# Side-chain replacements in a nanobody against a GrlR family protein

The target is a GrlR family regulatory protein from Sneathiella.

Target sequence: MNGLYKAQFQTPFGSGSAVFVLRDGHLRGGNGALYYVGNYRLDGETFSATLKTDRHTHDLTTASVFGMDKLNVTLEGVVNGNTITFDGVANEVPDMQVQGMLERLCD

Starting nanobody, numbered sequentially along the chain: QVQLQESGGGLVAAGGSLRLSCAASGNILRIFATGWYRQAPGKERELVASILRSGYSFYADSVKGRFTISRDNAKNTVYLAMASLKPEDTAVYYCAAKELGKSLPSLTDPAAYQYWGQGTQVTVSS

Predicted structure:
Amino acid sequence: MNGLYKAQFQTPFGSGSAVFVLRDGHLRGGNGALYYVGNYRLDGETFSATLKTDRHTHDLTTASVFGMDKLNVTLEGVVNGNTITFDGVANEVPDMQVQGMLERLCD
Amino acid sequence: QVQLQESGGGLVAAGGSLRLSCAASGNILRIFATGWYRQAPGKERELVASILRSGYSFYADSVKGRFTISRDNAKNTVYLAMASLKPEDTAVYYCAAKELGKSLPSLTDPAAYQYWGQGTQVTVSS
């Protein structure tokens, strides 16, 4: 499970991507404007995670796919080989679902 | 396919309590969310509560503080503990499940859910 991952994800507001490091139950990632910090658990093929989002760079062109910069997100997913497919919700806005995948790039 | 079976409905006096159960069987590893909806006569089906596999849960405003959703992963069962019941809680209660990777509608929207139980009647007498 430890490794560097590409994330691709979508919400009703749009799509996004990020790079994540998964290591020893810790999840850290980001893209050009936002970063993500949290924890994950693997139980067999079941993946679960909680993470916080925040903005690290204020620019005029990059928006959070959640429509808000600071959120707590809960993810649930399934591991299949080097890929984790997931759904999630923004805890502060239960109407806001996210879907996506993590694909392992390297160790 | 996933099958959902509700149980635990019945007649109860106002102020009383009930616990509903939703047992899931079939291809359950891909279930993202399980929720309870209710429908009173002449009304639209409405969300009561929903819970993720992780235990994260959320509630309709009308039941917050009175109802608790929970899950037992070993039994593949989701429970709705209903306390301080009111006549307004009288309805058919439906269990629903959302599969991973399916639609993006809000989890408060019944269109988000692919699997539905047959429903169980809850009647709260005054």
């Amino acid at each position: 499970m430890n490794g560097l991952y590409k994330a691709q994800f979508q919400t009703p507001f749009g799509s996004g991507s990020a790079v994540f490091v998964l290591r020893d139950g810790h999840l850290r990632g980001g893209n050009g404007a936002l970063y993500y910090v949290g924890n994950y658990r693997l139980d067999g093929e079941t993946f679960s995670a909680t993470l916080k989002t925040d903005r690290h760079t204020h620019d005029l062109t990059t928006a959070s796919v959640f429509g808000m910069d600071k959120l707590n997100v809960t993810l649930e997913g399934v591991v299949n080989g080097n890929t984790i497919t997931f759904d999630g919700v923004a805890n502060e806005v239960p109407d806001m679902q996210v879907q996506g995948m993590l694909e392992r790039l390297c160790d | 396919q996933v099958q959902l079976q509700e149980s635990g409905g019945g007649l109860v006096a106002a102020g009383g309590s009930l616990r509903l159960s939703c047992a899931a069987s079939g291809n359950i590893l891909r279930i993202f969310a399980t929720g309870w909806y209710r429908q009173a006569p002449g009304k639209e089906r409405e969300l009561v509560a929903s819970i993720l596999r992780s235990g994260y849960s959320f509630y309709a405003d009308s039941v917050k503080g009175r109802f608790t959703i929970s899950r037992d992963n070993a039994k593949n069962t989701v429970y709705l503990a209903m306390a301080s019941l009111k006549p307004e809680d009288t309805a058919v209660y439906y269990c629903a499940a959302k599969e991973l990777g399916k639609s993006l509608p809000s989890l408060t929207d019944p269109a988000a859910y692919q699997y539905w139980g047959q429903g169980t009647q809850v009647t709260v007498s005054s």

All structures and effects described here are computed predictions, with no experimental testing behind them.

## Design 1: Tyr56→Ile

Tyr56→Ile, in the nanobody's CDR2, was predicted to weaken binding. Neither version could be placed reliably on the target, so contacts offered no explanation. The starting sequence remained the running best.

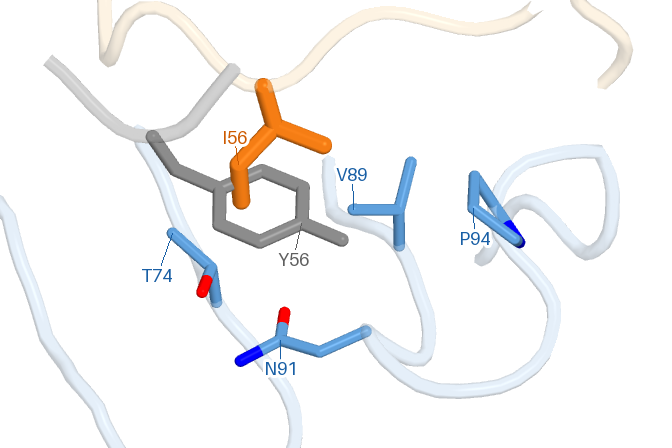
Tyr56→Ile near target Thr74, Val89, Asn91 and Pro94, with the old side chain gray, the new one orange and target residues blue. The close-ups each come from a single predicted structure, whose polar contacts are dashed; the text follows the consensus of the predictions, so the two can differ.

## Design 2: Leu52→Tyr and Gly101→Asn

Pairing Leu52→Tyr in CDR2 with Gly101→Asn in CDR3 had a negative predicted effect. Both added bulk and polarity, but the binding mode stayed uncertain and neither could be blamed individually. Both were dropped.

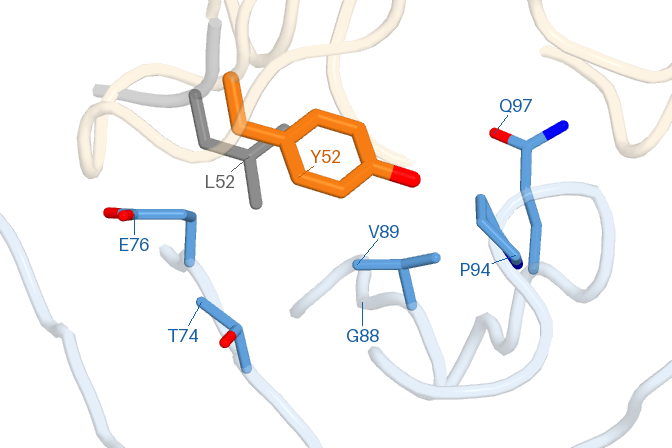
Leu52→Tyr near target Thr74, Glu76 and Val89.

## Design 3: Arg53→Gln and Gly101→Asn

Arg53→Gln, again with Gly101→Asn, was predicted to weaken binding. The glutamine removed a positive charge from CDR2, though without a dependable pose the cause was unclear. The starting sequence stayed.

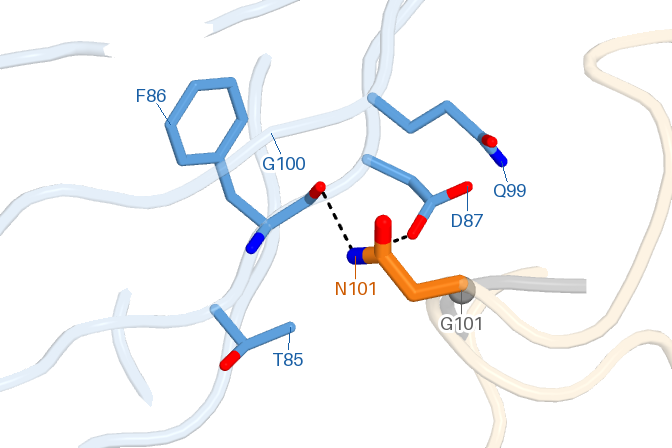
Gly101→Asn near target Thr85, Asp87 and Gln99.

## Design 4: Gly101→Ala and Leu104→Ile

For Gly101→Ala with Leu104→Ile, both in CDR3, the predicted effect was negative. These conservative replacements left the nanobody's position unresolved, with no trustworthy contacts to interpret, and were discarded.

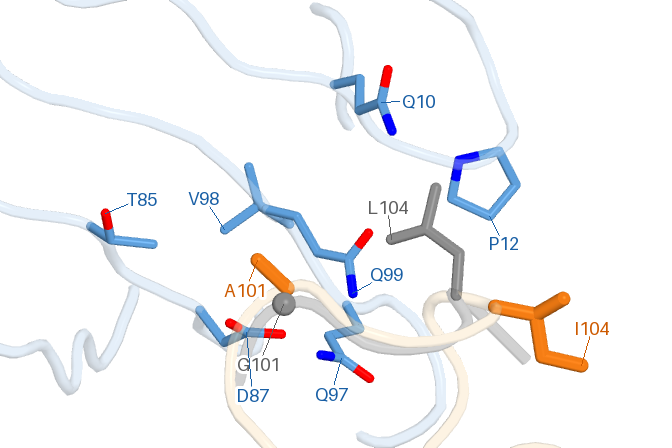
Gly101→Ala and Leu104→Ile near target Gln10, Asp87, Gln97 and Gln99.

## Design 5: Pro105→Leu

Pro105→Leu in CDR3 was predicted to strengthen binding greatly, and became the running best. The nanobody now had a credible pose, yet Leu105 only grazed target Gln97, too little to explain the gain. Proline restricts the backbone and lacks an amide hydrogen, so removing it may have let the loop settle against the target's strands.

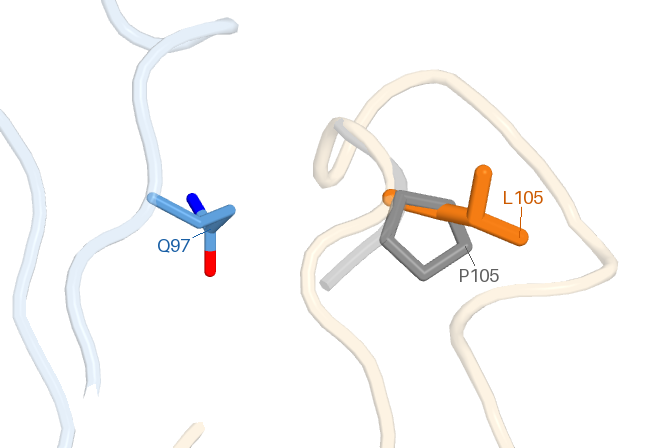
Pro105→Leu beside target Gln97.

## Design 6: Ser106→Ala and Thr108→Arg

Together, Ser106→Ala and Thr108→Arg in CDR3 had a positive predicted effect and were carried forward. Ala106 still rested against target Asp95 but lost the serine's hydrogen bond to it. Where Thr108 had hardly reached that loop residue, Arg108 lay against it and formed a salt bridge. Charge pairing plausibly outweighed the lost bond, although neither replacement was tried alone.

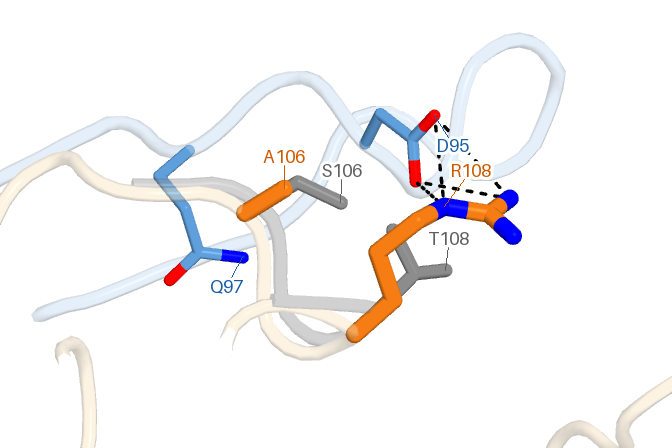
Ser106→Ala and Thr108→Arg near target Asp95 and Gln97.

## Design 7: Gly101→His

Gly101→His was predicted to strengthen binding and joined the running best. Histidine kept the glycine's backbone hydrogen bond to target Asp87. Its ring, which can both pack and form polar contacts, met target Thr85, Gln99 and Gly100 and hydrogen-bonded to the backbone of Phe86 and Gly100. Nearby, the nanobody's Leu105 gained a backbone bond to target Gln97, while its Ser103 lost one to Gln99.

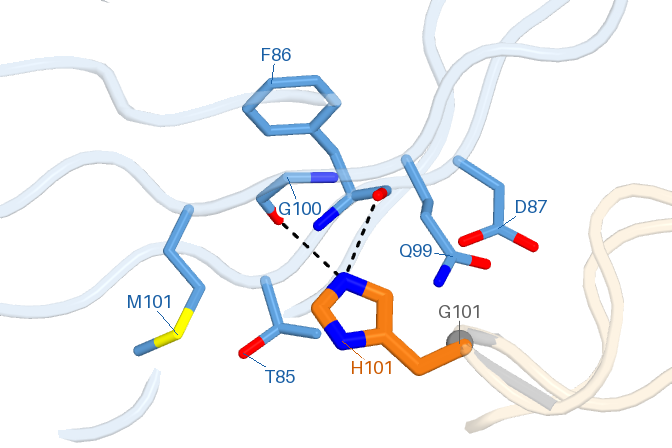
Gly101→His among target Thr85, Phe86, Asp87, Gln99 and Gly100.

## Design 8: Tyr56→Trp and Ser103→Leu

The predicted effect of Tyr56→Trp with Ser103→Leu was negative, so neither was kept. Tyrosine had leaned on target Val89 and Asn91. Tryptophan also reached Pro94, and bonded to Asn91's side chain instead of its backbone. Leu103, like the serine, made only faint contact.

In CDR3, Lys102 gained a backbone bond to target Gln99 and Leu104 reached Pro12, but Lys98 and Leu105 lost their hydrogen bonds to target Gln97. That rearrangement may have cost more than it added.

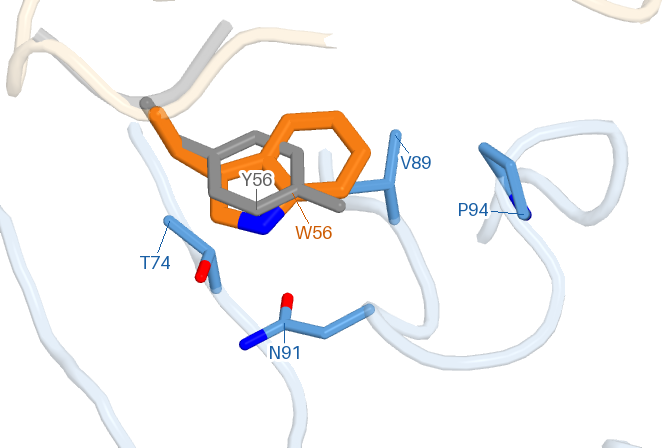
Tyr56→Trp near target Val89, Asn91 and Pro94.

## Design 9: Arg53→Lys

Arg53→Lys left predicted binding about the same. Arginine had rested on target Thr46, whereas lysine gave up that contact and bonded to Glu76 through its own backbone. Another long, positive side chain seemed acceptable on this acidic edge of the site. The running best kept arginine.

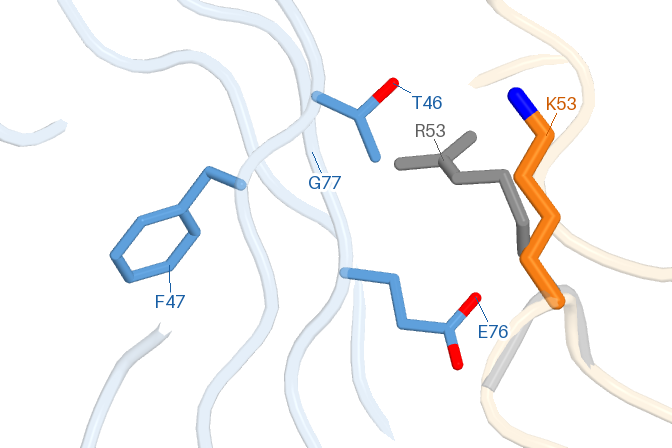
Arg53→Lys near target Thr46 and Glu76.

## Design 10: Leu104→Asn

Leu104→Asn was predicted to weaken binding. Leucine had filled a patch formed by target Gln10, Thr11, Gln97, Val98 and Gln99, while asparagine touched only Gln99. New backbone bonds, from the nanobody's Ser103 to target Gln99 and from Leu107 to Asp95, apparently did not compensate. Even a polar-looking patch can offer carbon surface that suits a hydrophobic side chain. Leucine stayed.

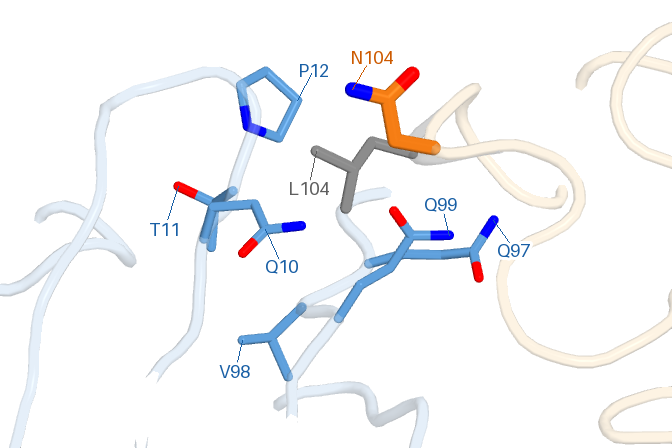
Leu104→Asn near target Gln10, Thr11, Gln97, Val98 and Gln99.

## Design 11: Phe32→Val and Tyr56→Ser

With Phe32→Val in CDR1 and Tyr56→Ser in CDR2, the predicted effect was positive, giving a new running best. Val32 retained the phenylalanine's contacts with target Glu76 and Asp87 but released Gly88 and Val89. Ser56 abandoned Val89 and Asn91 and just brushed Thr74.

The nanobody's Leu52 and Phe58 now covered target Val89, and its Leu100 traded contact with Gly77 for Thr85. Leu105 lost its backbone bond to target Gln97. Removing the aromatic rings may have let neighboring residues seat better, but the credit could not be divided between the replacements.

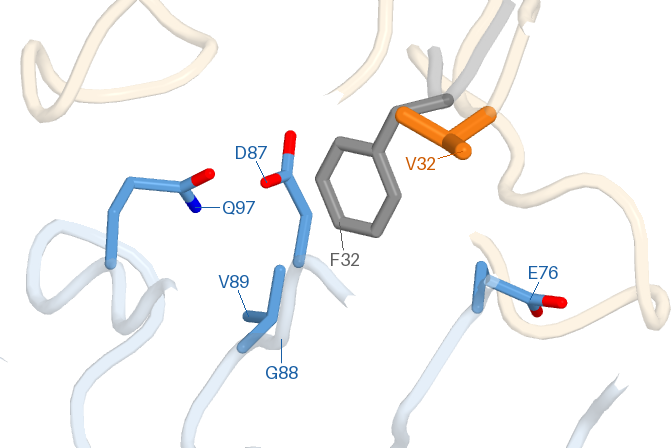
Phe32→Val near target Glu76, Asp87, Gly88 and Val89.

## Design 12: Leu100→Tyr

Leu100→Tyr in CDR3 was predicted to weaken binding sharply and was rejected. Leucine had nestled among target Val78, Thr85, Phe86 and Asp87. Tyrosine left Thr85, extended toward Glu76 and hydrogen-bonded to the backbone of Gly77. Meanwhile, the nanobody's Leu29 lost target Glu45 and Val78, and its Leu52 lost Val89. The larger ring probably displaced the other loops from the surface.

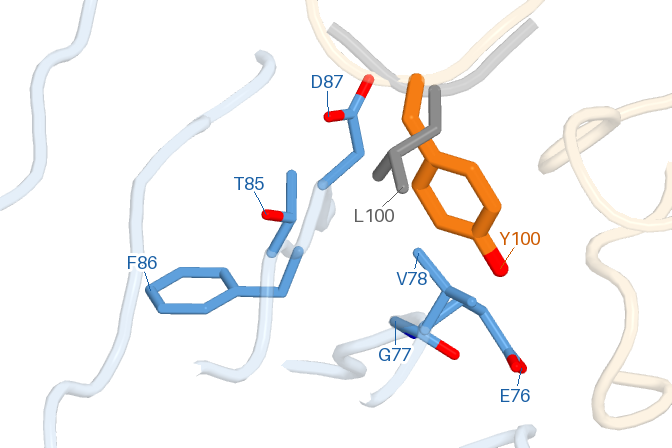
Leu100→Tyr among target Gly77, Val78, Thr85, Phe86 and Asp87.

## Design 13: His101→Ser

His101→Ser made no appreciable difference to predicted binding, and histidine was retained. Serine lost all the ring's contacts and kept only the backbone bond to target Asp87. Those contacts therefore looked dispensable here, which cast doubt on them as the explanation for design 7. Replacing a flexible glycine may have mattered more, though the earlier alanine and asparagine pairs, which lacked a reliable pose, could not confirm this.

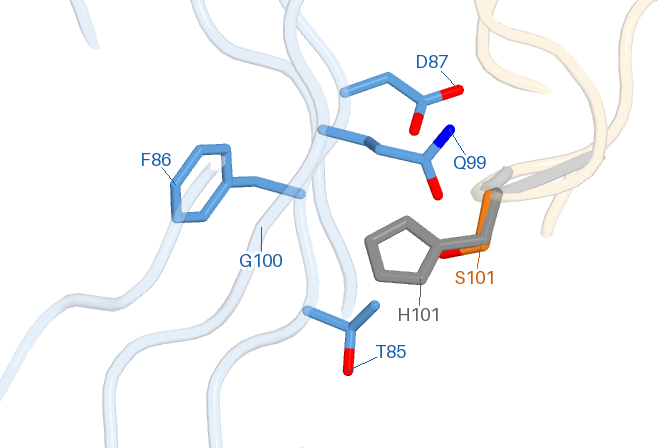
His101→Ser near target Thr85, Phe86, Asp87 and Gln99.

## Design 14: Arg53→His

The predicted effect of Arg53→His was negative. In the running best, arginine now hydrogen-bonded to the backbone of target Phe47 and Gly77 as well as resting on Thr46. Histidine only skimmed Thr46 and Glu76. Shorter and mostly uncharged, it probably lacked the reach and charge that arginine and lysine share. Arginine stayed.

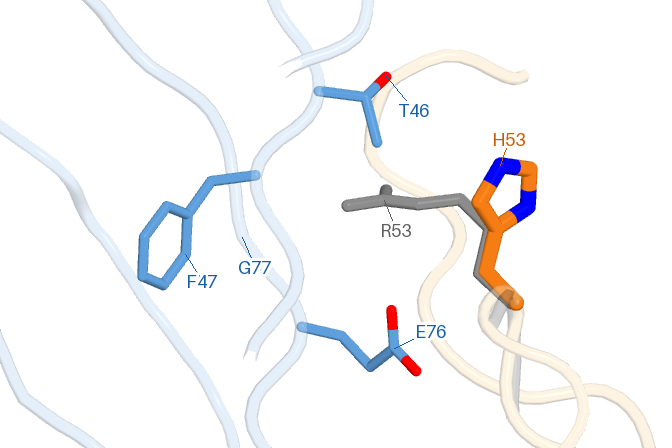
Arg53→His near target Thr46, Phe47, Glu76 and Gly77.

## Design 15: Arg53→Thr and Leu105→Val

Arg53→Thr combined with Leu105→Val was predicted to weaken binding greatly, and both were dropped. Thr53 hydrogen-bonded to target Glu76 but lost the arginine's hold on Thr46, Phe47 and Gly77. Val105 made a backbone bond to target Gln97, against which the nanobody's Lys98 now also packed. Design 14 made the loss of arginine the likelier cause, but the β-branched valine could have contributed.

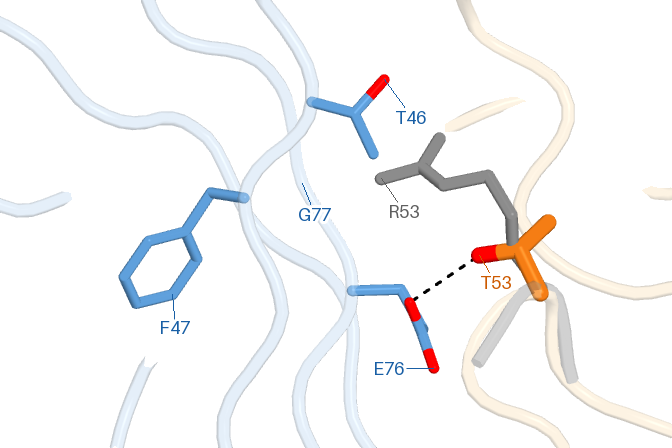
Arg53→Thr near target Thr46, Phe47, Glu76 and Gly77.

## Design 16: Leu105→Gln

After Leu105→Gln, predicted binding was essentially unchanged, and leucine was kept. Both side chains made only glancing contact with target Gln97. A polar residue doing equally well supported the inference that design 5 gained mainly from losing proline.

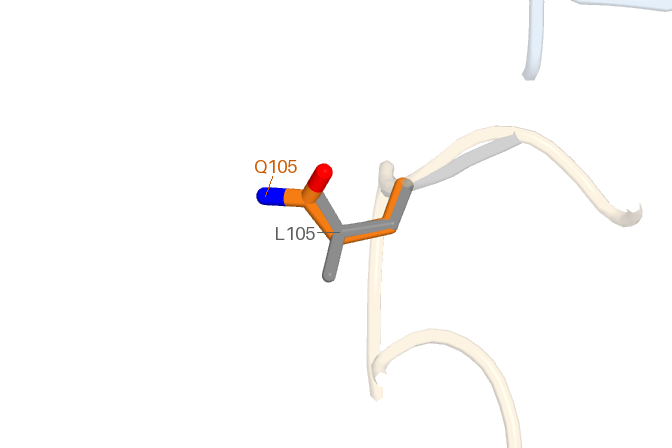
Leu105→Gln, with no target residue close enough to be drawn.

## What this target wants from a binder

Design 11 was the best overall, carrying Phe32→Val, Tyr56→Ser, Gly101→His, Pro105→Leu, Ser106→Ala and Thr108→Arg. Its interface was modelled with confidence, and its predicted binding was far stronger than that of the starting nanobody.

Final sequence: QVQLQESGGGLVAAGGSLRLSCAASGNILRIVATGWYRQAPGKERELVASILRSGSSFYADSVKGRFTISRDNAKNTVYLAMASLKPEDTAVYYCAAKELHKSLLALRDPAAYQYWGQGTQVTVSS

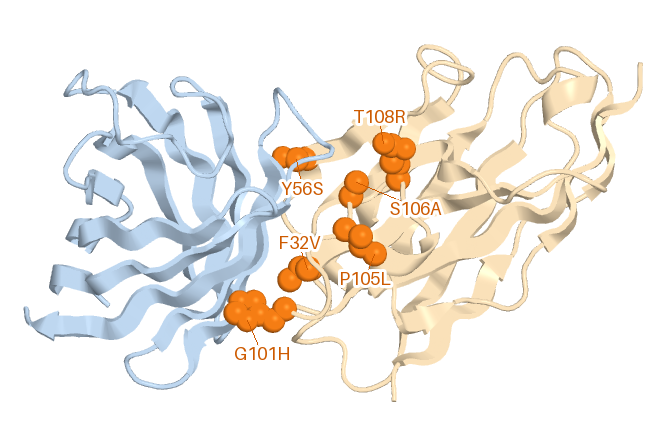
The final complex, with the target pale blue, the nanobody pale orange and side chains differing from the start as orange spheres.

The predictions favored a CDR3 lying across the target's strands, anchored by leucines at binder positions 100 (against target Val78 and Thr85 to Asp87) and 104 (against Gln10, Thr11 and Gln97 to Gln99). Positive side chains suited the acidic surroundings. The binder's Lys98 paired with target Asp87 and its Arg108 with Asp95, while position 53 did best with arginine or lysine.

The binder's Leu29, Leu52 and Phe58 added hydrophobic contact around target Val78 and Val89, and its Ser54 hydrogen-bonded to Glu76, though none was varied alone. Smaller residues at binder positions 32 and 56 were favored as a pair. Position 101 accepted histidine or serine, and 105 accepted leucine or glutamine.

The predictions argued against proline at binder position 105, glycine at 101, a bulky aromatic at 100, a small polar residue at 104 and shorter, uncharged residues at 53. Extra hydrogen bonds did not appear to repay lost packing.